Engineer: The target is leucine-rich repeat-containing protein 45-like isoform X1 from Euteleostomi, possibly a single domain of it.

Target sequence: MEDFRRTYLRLCKESGVEPQESMVARLQGGGAQGSSLDLSGQSLSAETCSVLARAFQRDTVFTEVLLSDCMLSEEGAKVLLSGLSGNTTVKVLDLKGNNLRSTGAEVLGKLLALNKTLRR

Starting minibinder: SLEDKINFAAEQIADVLASNQSDKDKDEFVVVFLRPFKKAFGLLLKVLKERPKDVKTYLRGLGVEDEKEIEKQLKRLKKAFEKVEKEDN

Folding the sequences together gives this model.
């Protein structure tokens, strides 16, 4: 199985997105282990959120996605949460500390109301 | 399951209510967040309204210990429930 760092870089290339160096370092440092993706405390650009959303729309191994304190912009949160709406593998999603506002609230509320896989 | 969704929703509401966002932003967040539950899960919205202890517990876990502040945030939540309930599609 291709490690997620390589997947991130490939999706960045496909999307015309400049990879975040801090993201690459986090993924090399064990941010993606087994079925857990832990990016908590990592600043995530809106472009990186879009790349992650594309990854979640494909079959991924992750059942746990931890994104607390990731400094999500409203656009980043919107695109990332929208990408999870059709995902059937993620069971745990942690978004604490991102100061989500009305745009994120709308998408998150809809995701929680309709998604059958998320547990927390 | 419904219990999982109740717990998730209570935690997200408490996270926002405990934050440094303005009163206006907190009010808007809660109303917008709750609105889809009316359309998809009328029962879920009713349970969240009737079980404020879940949100109170999460607020205390996030360091909100002043009972007057807790009651202020729960009153904000109650007003948001009433606003969402009176909206018709």
């Amino acid at each position: 199985m291709e490690d997620f760092r390589r997947t991130y870089l490939r999706l960045c290339k496909e999307s015309g997105v400049e990879p975040q160096e801090s993201m690459v370092a986090r993924l090399q440092g064990g941010g993606a282990q087994g079925s857990s993706l832990d990016l908590s405390g990592q600043s995530l650009s809106a472009e990186t959120c879009s790349v992650l959303a594309r990854a979640f729309q494909r079959d991924t191994v992750f059942t746990e996605v931890l994104l607390s304190d990731c400094m999500l912009s409203e656009e980043g949160a919107k695109v990332l949460l929208s990408g999870l709406s059709g995902n059937t593998t993620v069971k745990v999603l942690d978004l604490k500390g991102n100061n989500l506002r009305s745009t994120g609230a709308e998408v998150l509320g809809k995701l929680l109301a309709l998604n059958k896989t998320l547990r927390r | 399951s419904l219990e999982d969704k109740i717990n998730f929703a209570a935690e997200q509401i408490a996270d926002v209510l405990a934050s440094n966002q303005s009163d206006k932003d907190k009010d808007e967040f809660v109303v917008v967040f709750l609105r889809p539950f009316k359309k998809a899960f009328g029962l879920l919205l009713k349970v969240l309204k009737e079980r404020p202890k879940d949100v109170k517990t999460y607020l205390r876990g996030l360091g909100v210990e002043d009972e007057k502040e807790i009651e202020k945030q729960l009153k904000r939540l109650k007003k948001a429930f009433e606003k969402v309930e009176k909206e018709d599609n």

Analyst: All structures and binding effects discussed here are predicted by computation, and none is measured.

Engineer: What does F29L do, in the binder's second helix?

Analyst: It is predicted to bind worse than the starting design. Phe29 rests against the target's Leu100, Arg101 and Ala105, and with leucine there is no reliable binding pose. Leucine is still hydrophobic, so the patch may need the reach and flat face of a ring.

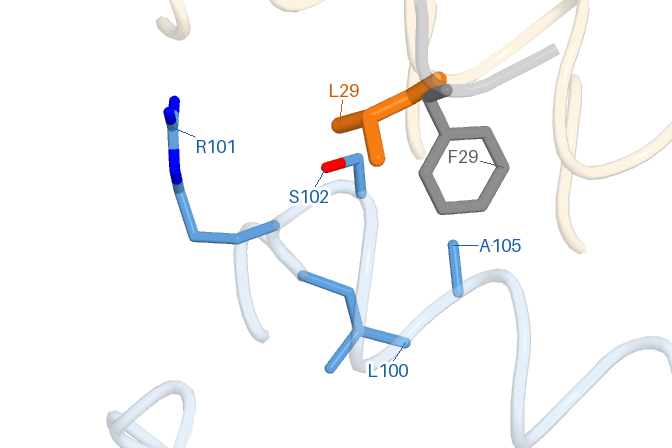
F29L is shown near the target's Leu100, Arg101 and Ala105, with the old side chain gray, the new one orange and target residues blue. In every panel, a dashed line is a polar contact in that particular model; the text follows the consensus of the predictions, so the two can differ.

Engineer: How about E28G, next door?

Analyst: That edit is computed to be unfavorable. Glu28 lies against the target's Ser102, while the glycine candidate cannot be placed with confidence. Glycine removes the side chain and tends to loosen helices, and either effect could matter.

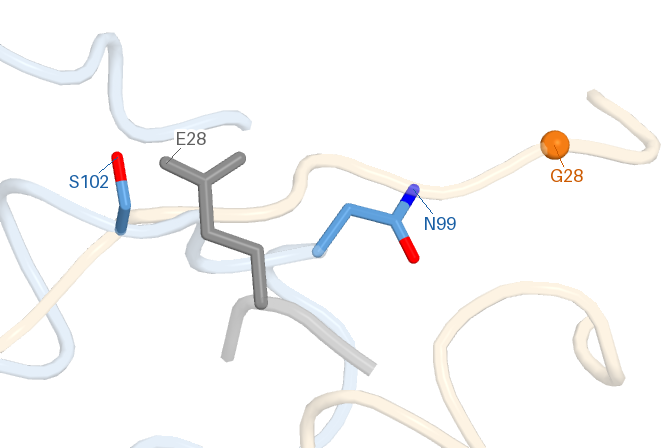
E28G is overlaid on the earlier design's pose, beside the target's Asn99 and Ser102.

Engineer: And E28Q at the same position?

Analyst: It comes out behind in the prediction, again with an uncertain pose. Glutamine has the length to reach the target's Ser102 and suits a helix. Since both replacements remove the carboxylate, I infer that the acidic group itself is useful.

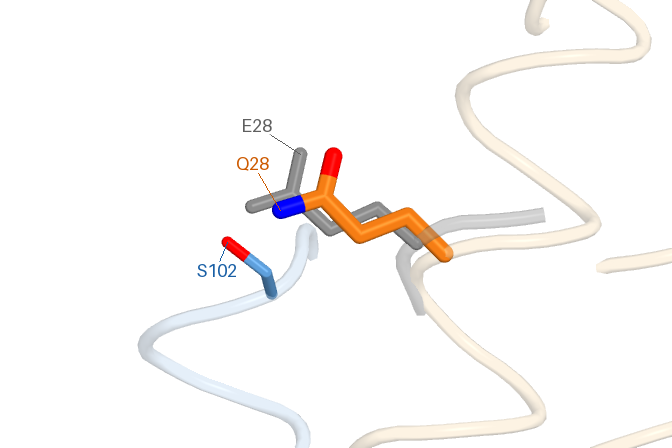
E28Q is shown with the target's Ser102.

Engineer: What happens with Q21E, in the loop between the binder's first two helices?

Analyst: The candidate underperforms in silico. Gln21 forms a hydrogen bond with the backbone of the target's Leu100, and the glutamate version has no dependable pose. An amide can both donate and accept hydrogen bonds, whereas a carboxylate only accepts, which may not suit this backbone.

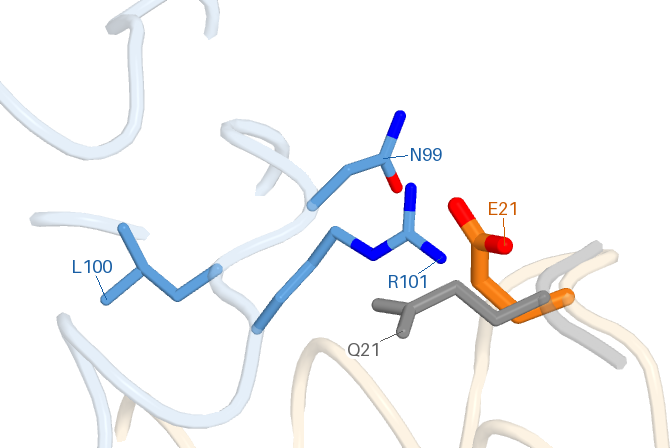
Q21E is overlaid on the earlier design's pose, near the target's Asn99, Leu100 and Arg101.

Engineer: Where does E11S land, in the first helix?

Analyst: It is predicted to be deleterious, so the starting design remains the incumbent. Glu11 touches the target's Lys96 and forms salt bridges with it and with Arg120. The serine candidate's placement is unclear, but so short a side chain probably offers those residues little surface, and it has no charge.

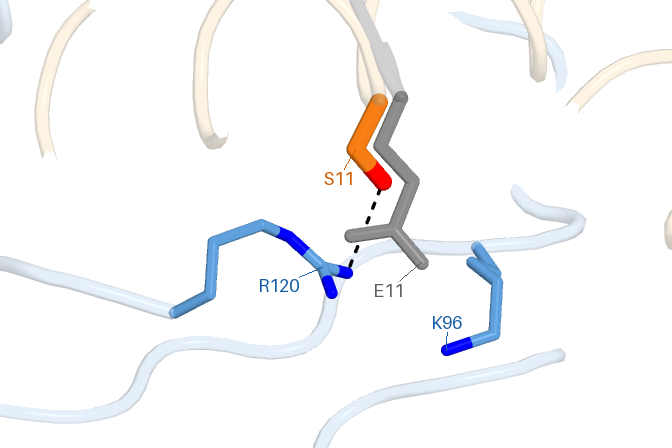
E11S is shown with the target's Lys96 and Arg120.

Engineer: What about P36E, in the second helix?

Analyst: It comes out far ahead in the prediction and becomes the incumbent. Pro36 sits against the target's Gly109 and Lys110, while Glu36 contacts Gly109 and Glu106, despite sharing the latter's charge. The binder's Gln21, Asp25 and Phe33 gain packing on the target's Asn99, Arg101 and Leu112, respectively. Meanwhile, Glu11 loses its bridge to the target's Lys96, Glu28 its packing on Ser102, and Phe37 its packing on Leu112.

Proline interrupts a helix's backbone hydrogen bonding, so removing it may let this helix settle better. That seems likelier than a benefit from the new charge.

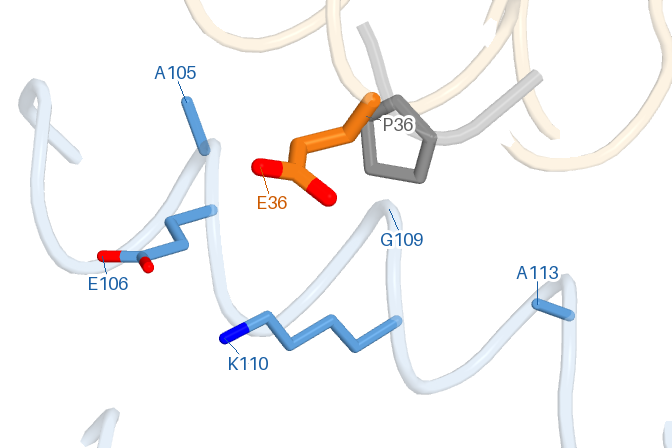
P36E is shown with the target's Glu106, Gly109 and Lys110.

Engineer: With that carried forward, how does A9I fare in the first helix?

Analyst: It is predicted to bind much worse. Alanine and isoleucine alike only graze the target's Leu112. The binder's Glu36 picks up the target's Lys110, and its Leu62 loses the target's Lys96. These shifts hardly explain so large a drop, though the extra bulk might crowd the binder's own fold.

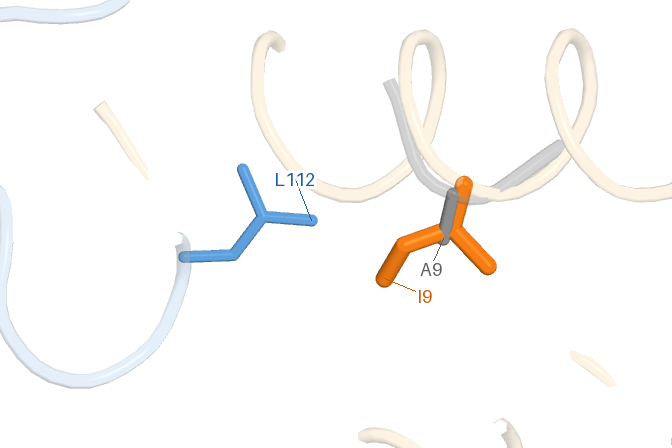
A9I is shown with the target's Leu112.

Engineer: Back in the loop, what does Q21Y do?

Analyst: It is computed to be strongly unfavorable. The incumbent's Gln21 nestles against the target's Asn99 and hydrogen bonds to the Leu100 backbone, but tyrosine yields no trustworthy pose. Taken with the glutamate result, this suggests a need for a slim, neutral amide.

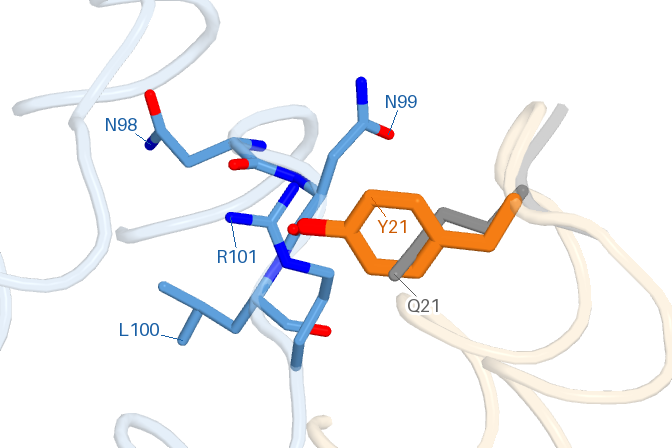
Q21Y is overlaid on the earlier design's pose, near the target's Asn98, Asn99 and Leu100.

Engineer: And F33Y, in the second helix?

Analyst: That candidate falls far behind in the prediction. Phe33 covers Ala105, Leu108, Gly109 and Leu112 along a target helix, and the tyrosine version has no settled placement. This nonpolar surface may offer neither room nor a partner for an added hydroxyl.

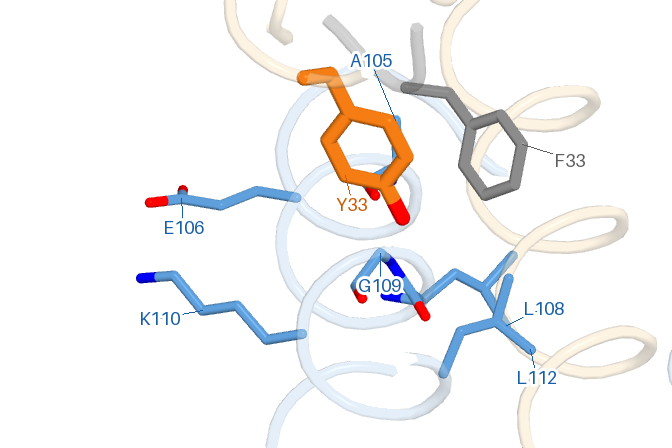
F33Y is overlaid on the earlier design's pose, near the target's Ala105, Leu108, Gly109 and Leu112.

Engineer: How does its neighbor respond to V32R?

Analyst: The edit is predicted to be highly deleterious. Val32 fits against the target's Ser102, Ala105 and Glu106, whereas arginine leaves the pose in doubt. Arginine could in principle pair with that glutamate, but a compact side chain probably lets the helices approach more closely.

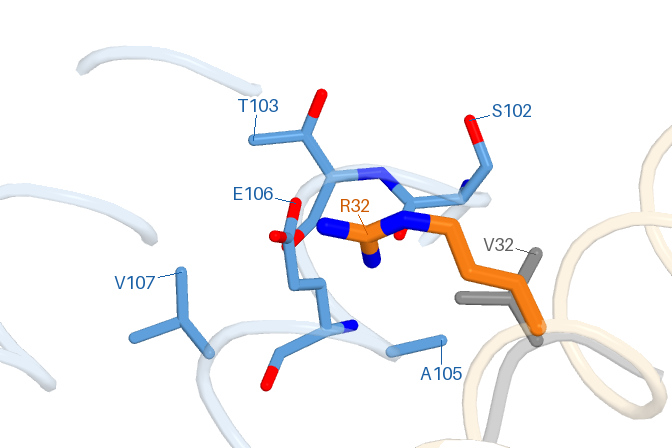
V32R is overlaid on the earlier design's pose, near the target's Ser102, Ala105 and Glu106.

Engineer: What comes of E11I?

Analyst: It outperforms the incumbent in silico and takes its place, giving P36E+E11I. Glu11 by now only brushes the target's Arg120, as does isoleucine, and the binder's Glu36 gains contact with the target's Lys110. The contacts don't clearly explain the gain. With the salt bridges already gone, the charge may be dispensable, and isoleucine supplies nonpolar bulk that serine lacks. The serine edit belongs to a different background, though, so the comparison is loose.

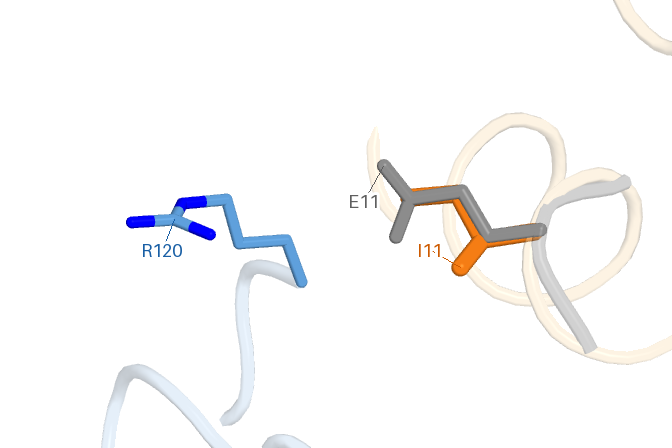
E11I is shown with the target's Arg120.

Engineer: What does F29Y do on that background?

Analyst: It is predicted to bind far worse. Tyrosine keeps phenylalanine's contacts with the target's Leu100, Arg101 and Ala105 but loses Leu108. The binder's Phe8 also comes away from the target's Leu93, Asp25 stops packing on Arg101, and Gln21 loses a hydrogen bond to the Asn99 backbone. The hydroxyl may displace the ring enough to disturb the wider interface.

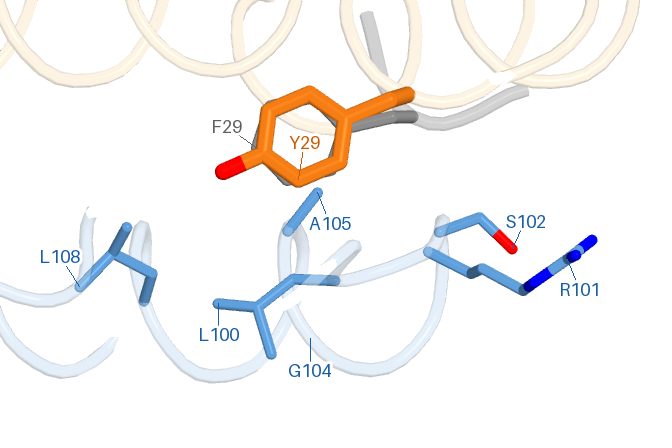
F29Y is shown with the target's Leu100, Arg101, Ala105 and Leu108.

Engineer: And F29L, this time on the current incumbent?

Analyst: It underperforms by a wide margin in silico. Phe29 now spans the target's Leu100, Arg101, Ala105 and Leu108, and leucine again gives no credible pose. With both a smaller and a more polar replacement faring poorly, the site seems closely matched to phenylalanine.

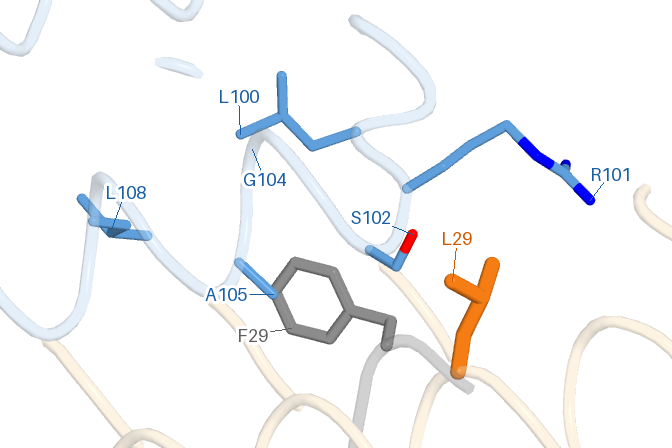
F29L is shown with the target's Leu100, Arg101, Ala105 and Leu108.

Engineer: What is the effect of D15N, in the first helix?

Analyst: It is computed to be favorable, and the incumbent becomes P36E+E11I+D15N. Asparagine stays against the target's Lys96 but gives up aspartate's hydrogen bond to the Gly97 backbone. The binder's Phe8 gains the target's Leu118, while its Phe33 loses the target's Leu112. The cause is not obvious from these trades. A neutral amide may be cheaper to shield from water than an aspartate that forms no salt bridge with the target.

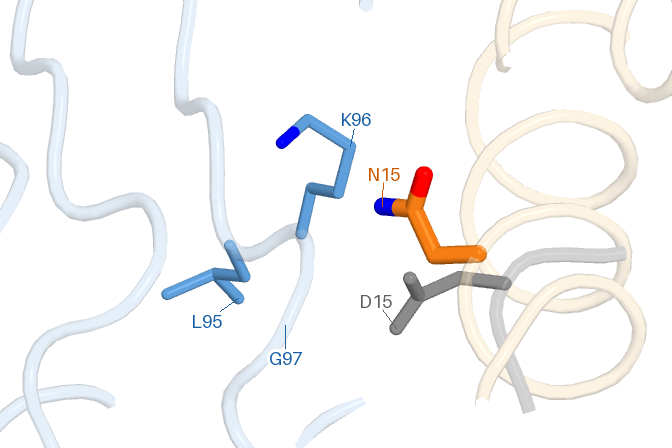
D15N is shown with the target's Leu95, Lys96 and Gly97.

Engineer: How about K5I, near the start of that helix?

Analyst: It is predicted to be neutral, and the incumbent stays. Lys5 leans on the target's Leu112 and hydrogen bonds to the backbone of Leu112 and Asn115. Isoleucine retains only the packing, and the binder's Phe8 loses the target's Leu93. Those hydrogen bonds may contribute little overall, or nonpolar contact may make up for them.

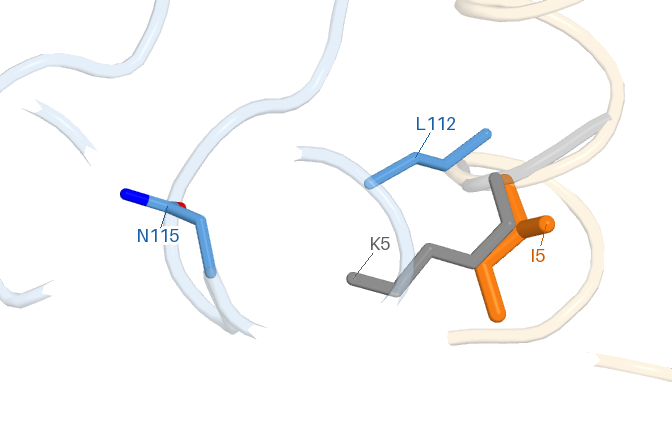
K5I is shown with the target's Leu112 and Asn115.

Engineer: What does L62M do, in the fourth helix?

Analyst: It comes out about level in the prediction and is not carried forward. Leucine and methionine both lie against the target's Lys96, and either can presumably supply a nonpolar surface for the lysine's carbon chain.

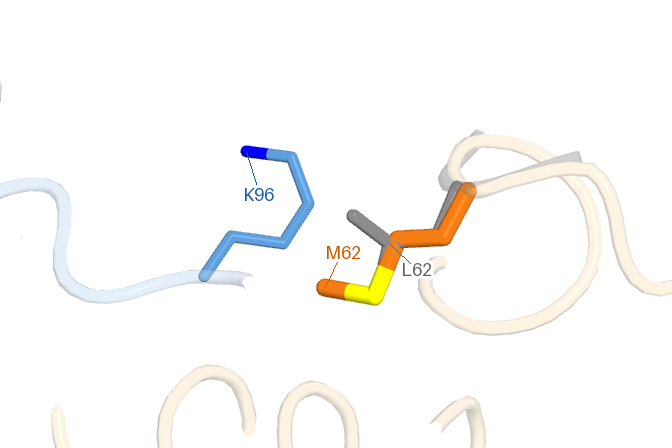
L62M is shown with the target's Lys96.

Engineer: And F33Q?

Analyst: It is computed to be very unfavorable. The incumbent's Phe33 contacts the target's Ala105, Leu108 and Gly109, while the glutamine candidate finds no convincing pose. Like tyrosine, glutamine brings a polar group to this surface, so I infer that it prefers a wholly nonpolar partner.

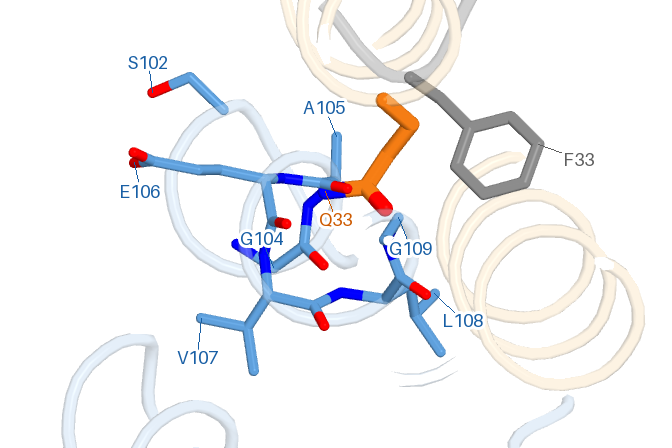
F33Q is overlaid on the earlier design's pose, near the target's Ala105, Leu108 and Gly109.

Engineer: Which design is best overall?

Analyst: P36E+E11I+D15N is predicted to bind far better than the starting design, and its interface is modelled with confidence.

Final sequence: SLEDKINFAAIQIANVLASNQSDKDKDEFVVVFLREFKKAFGLLLKVLKERPKDVKTYLRGLGVEDEKEIEKQLKRLKKAFEKVEKEDN

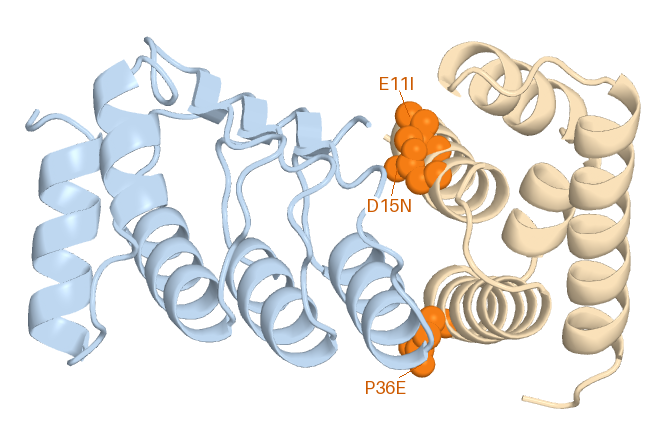
The whole final complex is shown with the target pale blue, the binder pale orange and side chains that differ from the start as orange spheres.

Engineer: So what does this target want from a binder?

Analyst: The predictions favor a close nonpolar fit along the target helix around Ala105, Leu108, Gly109 and Leu112. On the binder, that means phenylalanine at 29 and 33 and a compact valine at 32. Phe8, Phe37 and Phe41 also pack on the target's Leu112, although no edit tests them.

At the edges, they favor the binder's Gln21, which hydrogen bonds to the target's Asn99 and Leu100 backbone, and its Glu28, which hydrogen bonds to Ser102 in the final model. Glutamate is much preferred to proline at 36, probably for the helix's sake. With that edit in place, uncharged Ile11 and Asn15 are preferred to acids, even beside the target's Arg120 and Lys96. Binder positions 5 and 62 tolerate the replacements tried.

The predictions argue against shrinking Phe29, adding polar groups at 29 or 33, enlarging Ala9 or Val32, putting serine at 11, and giving up the amide at 21 or the acid at 28.